Editing a nanobody against a MerR family regulator

The starting design is a 114-residue nanobody (VHH) modelled against a MerR family transcriptional regulator from Pseudomonadota, or possibly just one domain of that protein. All the structures and binding outcomes described here come from computer prediction, and none has been measured.

Target sequence: MTQEHIALSLEETRLTVDELSVSCTVSREWIVQHVQAGVLLADPSPDPSGWGFSGRDLLRVRRLYALERDFDANPELAGLVADLFDELERLRGRLRRAGLPVD

Starting nanobody: QVQLQESGGGLVQAGGSLRLSCAASGSNISNWLAGWYRQAPGKQREFVAISLGSITISAGSVKGRFTISRDNAKNTVYLQMNSLEPEDTAVYYCNVFREDRGYWGQGTQVTVSA

Here is the predicted structure of the unmutated complex.
């Protein structure tokens, strides 16, 4: 199993708001607020019960919640920092595949 | 576990400068998210500046006056505070964060007199 194979599995996972809430131990209201703030993206639906999320969204929710809890970030700052972490990991992955040192 | 110790606070006249230090022990924090926050009496703690890799972001109220930086050899994060104003009076806190966990220092008092 490669990292690429794991990533594809995460993208193929479909979760409802309730499933995401249970999996990440955050309230349904928390999820709705973060979608409305634009820091989480859901498959569109007029009603939150129809929203869909991927396994990547599960990982992002866990990070946003931890940043808000332990770094005192408001949702907008948490979203920005989460995006920065994602970009850093992407760049580190490119360096590893090119055989260059990463720190 | 990581422990953080802030220092460098004190009393300074308006227009003056201070440099705060946040020394970490227990882990190397060179690649961690680091930040400075402050809390004035009776107010909520507010964001001042963060550093992640080469990226820094500052709150609008301190932009251009305060600069976050690091000395990775000393495992230390700094906040250079210039052109201080009485409104900057607060306890300043250091925070570092990795993965799903953050750590706070105990704070250092900065008092800016008119």

Residues are numbered sequentially along each chain, without an antibody numbering scheme. The nanobody sits on a helical face of the target and an adjoining loop. The loop's F71 is surrounded by the binder's L33 (CDR1), I50 (CDR2), N95 and F97 (CDR3), and framework residues Y37 and W104. From CDR2, L52, I55 and I57 lie along a hydrophobic stretch of the target made of L80, L84, F85 and L88, while the framework's F47 meets the target's L77. Each variant below is built on the best design so far, called the parent sequence, and compared with it.

1. Is N95S expected to be affinity-enhancing or affinity-reducing? Prediction: strongly enhancing. In CDR3, N95 rests against the target's F71 and hydrogen bonds to the backbone of its D70. Serine keeps the F71 contact and gives up the hydrogen bond. A smaller side chain may let the aromatic ring settle more comfortably, which could be worth more than that bond. N95S joins the parent sequence.

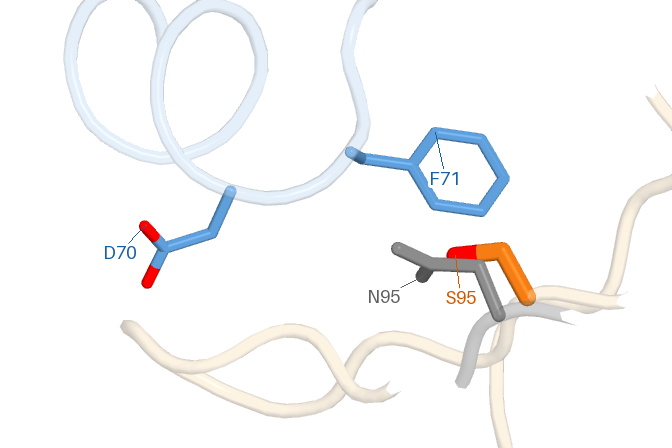
N95S beside the target's D70 and F71, with the old side chain in gray, the new one in orange and target residues in blue. Each close-up shows one of several predicted models, with close polar atoms joined by dashes; the text counts only contacts that most of the models share.

2. If the G35M variant were built, would it beat the parent sequence at binding the target? Prediction: probably not; it would fall far short. G35, in CDR1, only grazes the target's F71, and with methionine there the model finds no convincing way to dock the nanobody. The space above this glycine is probably too tight for a long side chain. G35 stays.

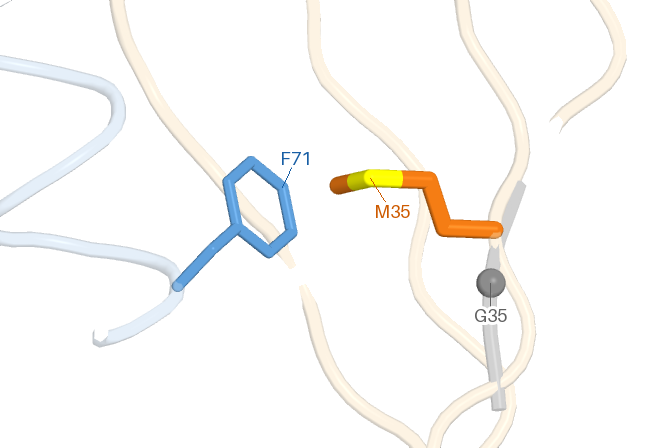
G35M near the target's F71.

3. Would A34G/L52F be a stronger or a weaker candidate for binding? Prediction: weaker, it seems. Position 34, in CDR1, brushes the target's F71 with either residue. In CDR2, L52 touches the target's L84, F85 and L88, but phenylalanine misses L88. The backbone hydrogen bond from the binder's D100 to the target's R69 also disappears. The flat ring may fit poorly, or glycine may loosen the fold. The edits cannot be separated, and neither is kept.

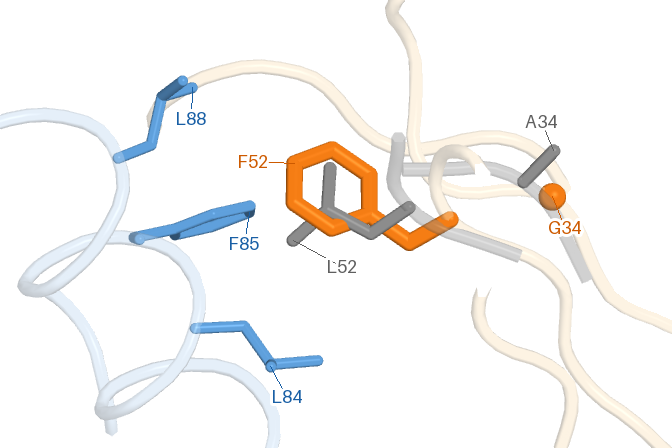
L52F and A34G, with the target's L84, F85 and L88.

4. Is L52F/F97L worse at binding than the parent sequence? Prediction: yes, much worse. No reliable complex emerges. F97 normally spans the target's A66, L67, D70, F71 and F85, and leucine would cover less of that surface. L52F still allowed docking in variant 3, which casts suspicion on F97L without isolating it. Both edits are dropped.

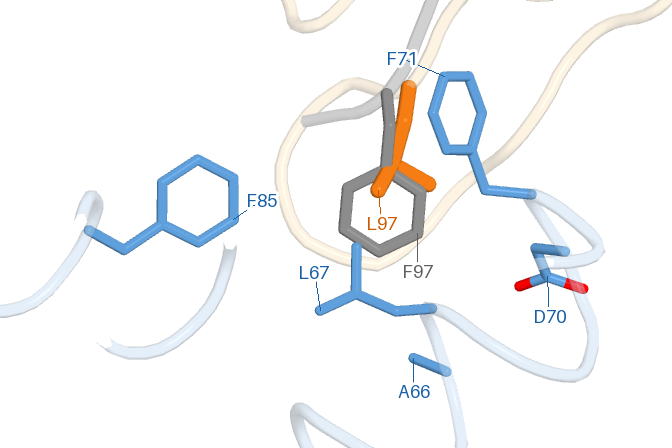
F97L among the target's A66, L67, D70, F71 and F85.

5. After G102N, does the nanobody bind more or less avidly? Prediction: far less avidly, it seems. G102, in CDR3, has only a glancing contact with the target's D70, yet asparagine leaves the binding mode uncertain. So faint a contact does not explain the loss. Perhaps the loop needs glycine's backbone freedom or its lack of bulk. The parent sequence is unchanged.

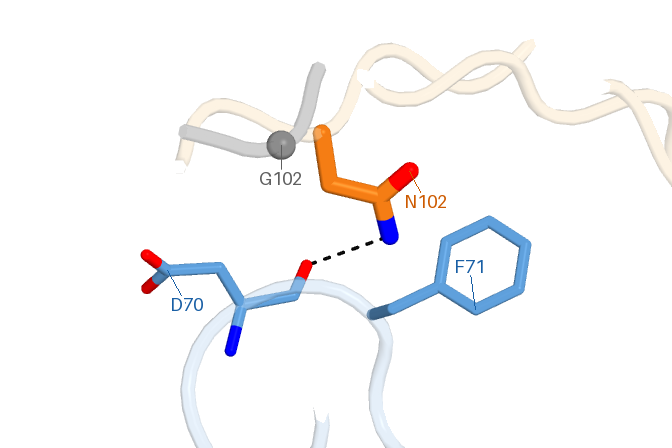
G102N near the target's D70 and F71.

6. Is G53A/R101K expected to raise or lower affinity? Prediction: it should raise it. G53, in CDR2, has no consistent contact, whereas alanine's methyl group reaches the target's L88. Position 101, in CDR3, skims the target's D70 as either arginine or lysine, and the neighboring D100 gains a salt bridge to the target's R63. The added hydrophobic contact, a shifted CDR3 or both could be responsible. The two edits are carried forward together.

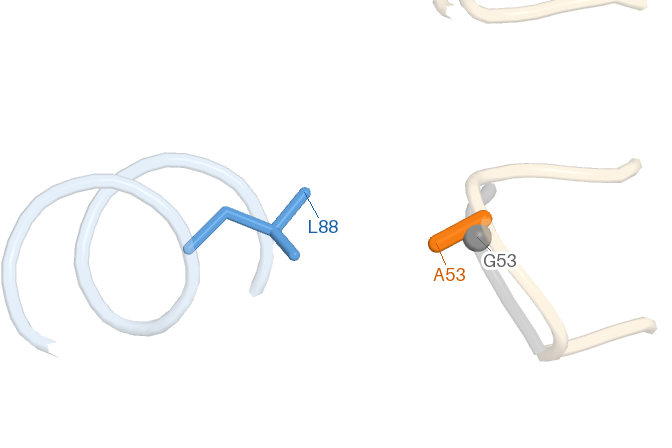
G53A beside the target's L88.

7. Would L33F/S95L, if built, outdo the parent sequence? Prediction: probably not; it would trail by a wide margin. In the parent sequence, L33 nestles against the target's F71, V81 and F85, and S95 also touches F71. With both enlarged, the model cannot place the nanobody with confidence. Crowding around F71 is a plausible cause, though either edit might be enough. Neither is kept.

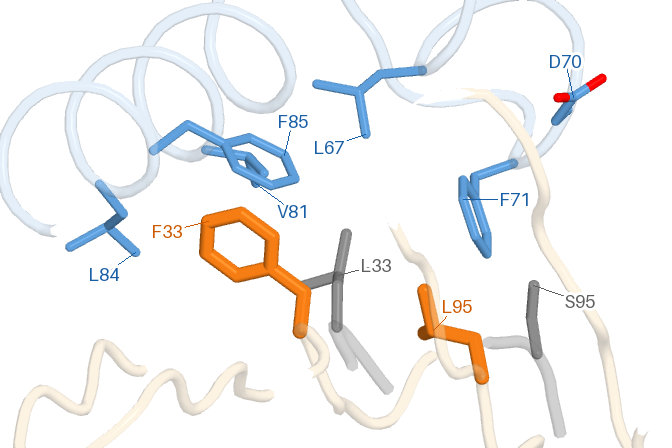
L33F and S95L, with the target's L67, D70, F71, V81, L84 and F85.

8. Would L33F/I57R make a stronger or a weaker candidate? Prediction: much weaker, it seems. Again there is no trustworthy docked structure. Besides putting a ring into L33's site, this variant replaces I57, a CDR2 residue lying on the target's L80, with a charged side chain ill suited to a leucine neighbor. L33F is common to this variant and the previous one, but I57R could be damaging too. Both are discarded.

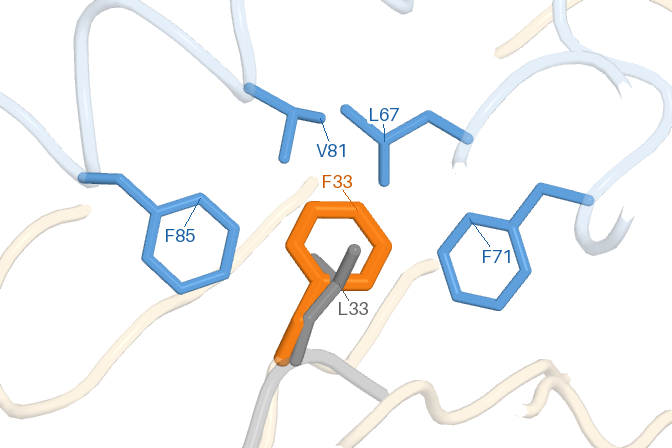
L33F among the target's L67, F71, V81 and F85.

9. Is D100L worse at binding than the parent sequence? Prediction: no, it is better. D100 forms a salt bridge with the target's R63, touches A66 and hydrogen bonds through its backbone to R69. Leucine loses the polar interactions and lies against R62, R63 and A66. Arginine has a hydrocarbon stem beneath its charged tip, and covering those stems may pay more than an exposed salt bridge that competes with water. D100L enters the parent sequence.

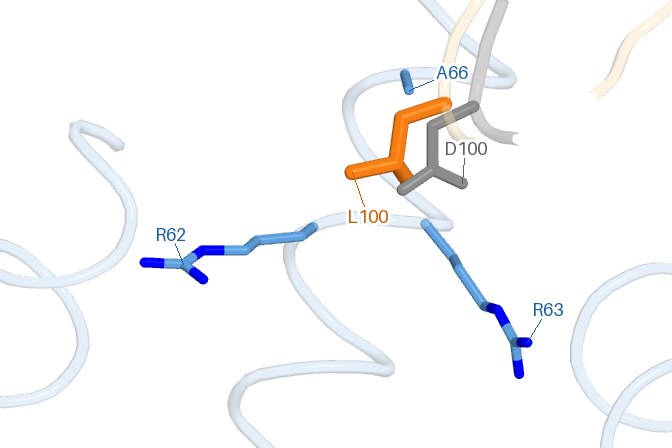
D100L beside the target's R62, R63 and A66.

10. With L52Y/V96W, is binding more or less avid? Prediction: less avid, it seems. Tyrosine keeps leucine's partners on the target, L84, F85 and L88, and CDR3 position 96 remains at the fringe of F71 as tryptophan. The contacts offer no clear explanation, although either bulky ring could fit awkwardly. Neither edit is retained.

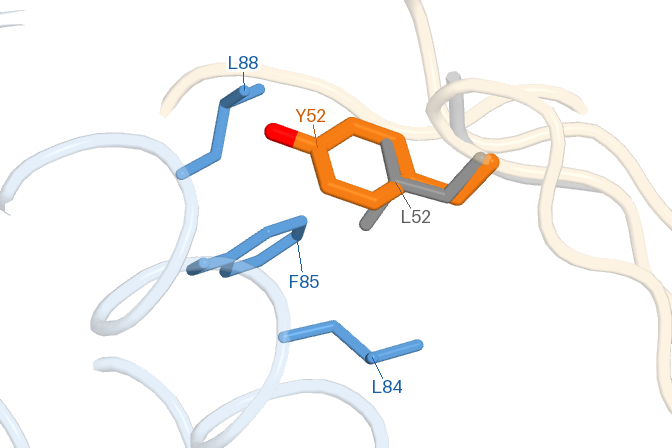
L52Y against the target's L84, F85 and L88.

11. Is L52M expected to enhance or reduce affinity? Prediction: it should reduce it. Methionine also reaches the target's L84, F85 and L88, so no lost partner accounts for the drop. Leucine's compact, branched shape may suit this patch better than a flexible chain, a reading also consistent with the phenylalanine and tyrosine variants. L52 stays.

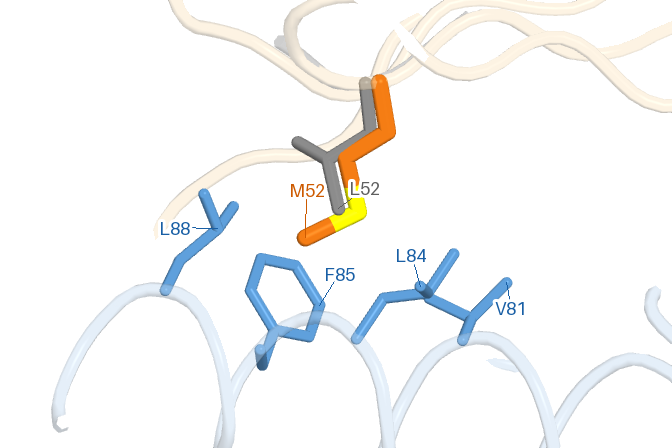
L52M with the target's V81, L84, F85 and L88.

12. Assuming F97W/K101Y were built, would it beat the parent sequence? Prediction: probably not; it would fall far behind. The model settles on no dependable arrangement. F97 sits among the target's A66, L67, F71 and F85, while K101 hardly meets its D70. Tryptophan may be too large for a site where leucine may have been too small, but both were tested alongside another edit. The parent sequence stands.

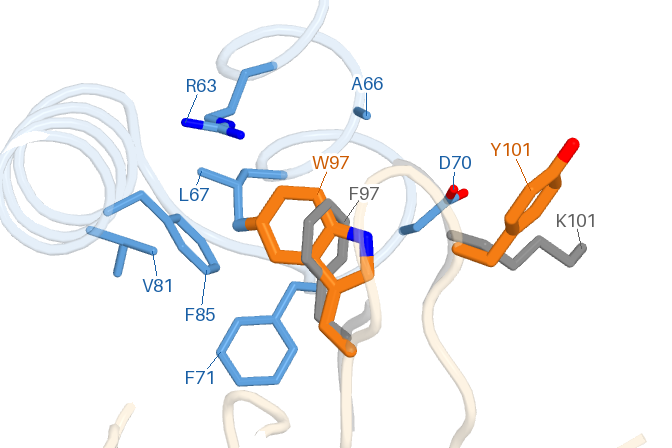
F97W and K101Y, with the target's R63, A66, L67, D70, F71, V81 and F85.

13. Would L100R be a stronger or a weaker candidate? Prediction: weaker, it seems. Arginine keeps contact with the target's R62 and A66 but loses R63, and brings its positive charge close to that of R62. Repulsion probably outweighs the backbone hydrogen bonds that appear from the binder's R100 to the target's R69 and from its G102 to the target's D70. L100 stays.

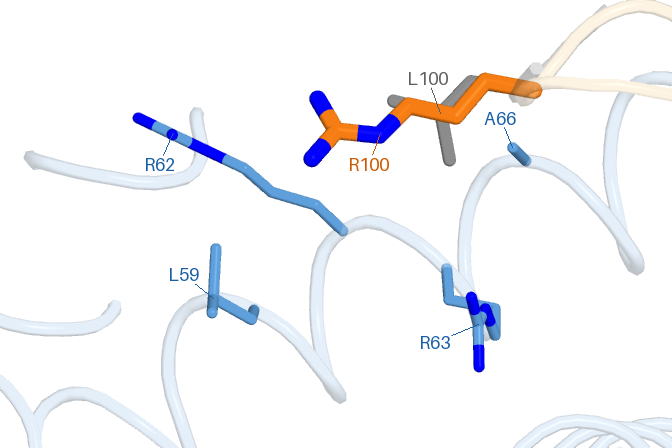
L100R near the target's L59, R62, R63 and A66.

14. Is L33N worse at binding than the parent sequence? Prediction: yes, far worse. L33 contacts the target's F71 and V81, and with asparagine the docking becomes unreliable. The two side chains are similar in size, so the likely problem is a polar amide in greasy surroundings. Taken with the L33F variants, this suggests that the site needs both a hydrophobic residue and the right size. The edit is dropped.

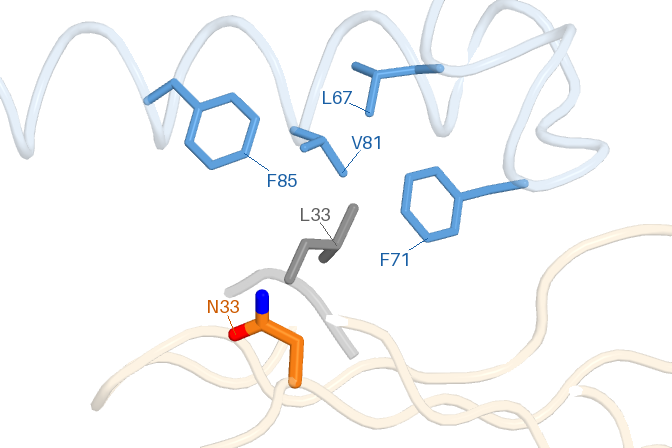
L33N among the target's L67, F71, V81 and F85.

15. After S95L/L100D, does the nanobody bind more or less avidly? Prediction: much less avidly, it seems. L95 still touches the target's F71, and D100 trades its hold on R62 for the earlier salt bridge to R63 and backbone bond to R69. The binder's Y37 and G102 also gain hydrogen bonds to the target's backbone, at D72 and D70 respectively, to no apparent benefit. Undoing D100L should cost something, but the size of the drop suggests that leucine at 95 hurts as well, perhaps by crowding F71. Neither edit is kept.

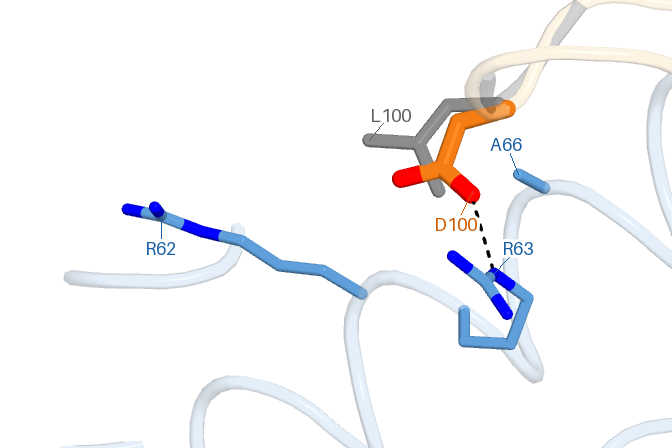
L100D beside the target's R62, R63 and A66.

16. Is L100Q/G102P expected to be affinity-enhancing or affinity-reducing? Prediction: strongly reducing. No credible complex forms in the model. Glutamine puts a polar group where leucine covered the target's R62, R63 and A66, and proline constrains the backbone near its D70. The proline is a natural suspect given G102N, although the blame cannot be divided. Both edits are set aside.

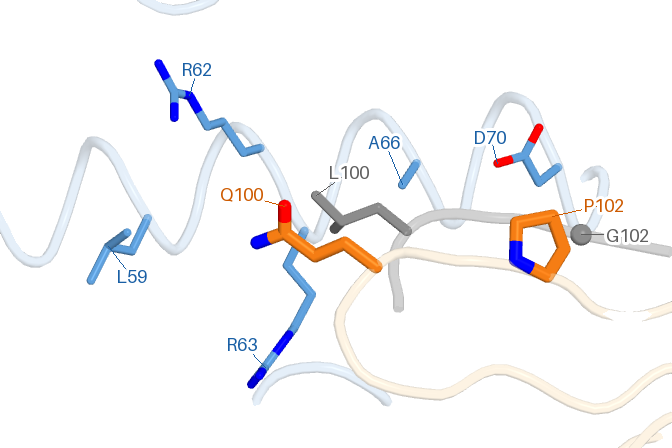
L100Q and G102P, with the target's L59, R62, R63, A66 and D70.

The best design overall is variant 9, which carries G53A/N95S/D100L/R101K. It is predicted to bind far better than the starting nanobody, and its interface is modelled with confidence.

Final nanobody: QVQLQESGGGLVQAGGSLRLSCAASGSNISNWLAGWYRQAPGKQREFVAISLASITISAGSVKGRFTISRDNAKNTVYLQMNSLEPEDTAVYYCSVFRELKGYWGQGTQVTVSA

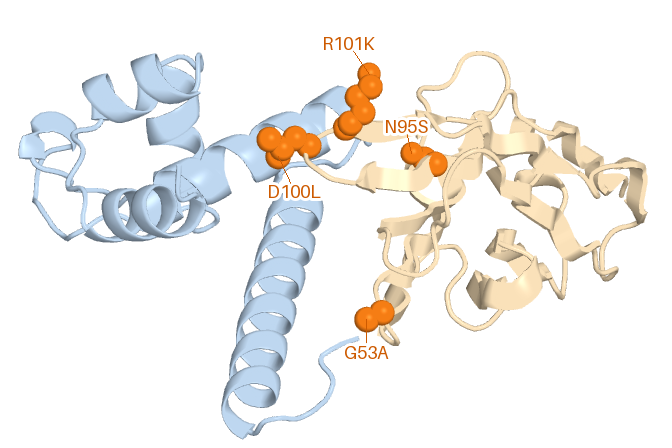
The whole final complex, with the target in pale blue, the binder in pale orange and the side chains that differ from the start as orange spheres.

What does this target want from a binder? The predictions favor a snug, largely hydrophobic cradle for its F71: leucine at binder position 33, phenylalanine at 97, a small serine at 95 and glycine at 35. I50, Y37 and W104 complete the cradle, the latter two hydrogen bonding to the target's backbone, and the framework's R45 pairs with the target's D72. These supporting residues were never varied.

Along the target's L80 to L88 stretch, the predictions favor aliphatic side chains, with leucine preferred at binder position 52, I55 and I57 alongside, and alanine at 53, though that alanine was only tested together with K101. Facing the target's R62 and R63, leucine at 100 is favored over either charge, and glycine is the safest choice at 102. The models argue against extra bulk around F71, a polar residue at 33, a positive charge at 100, and judging an edit by the hydrogen bonds it adds.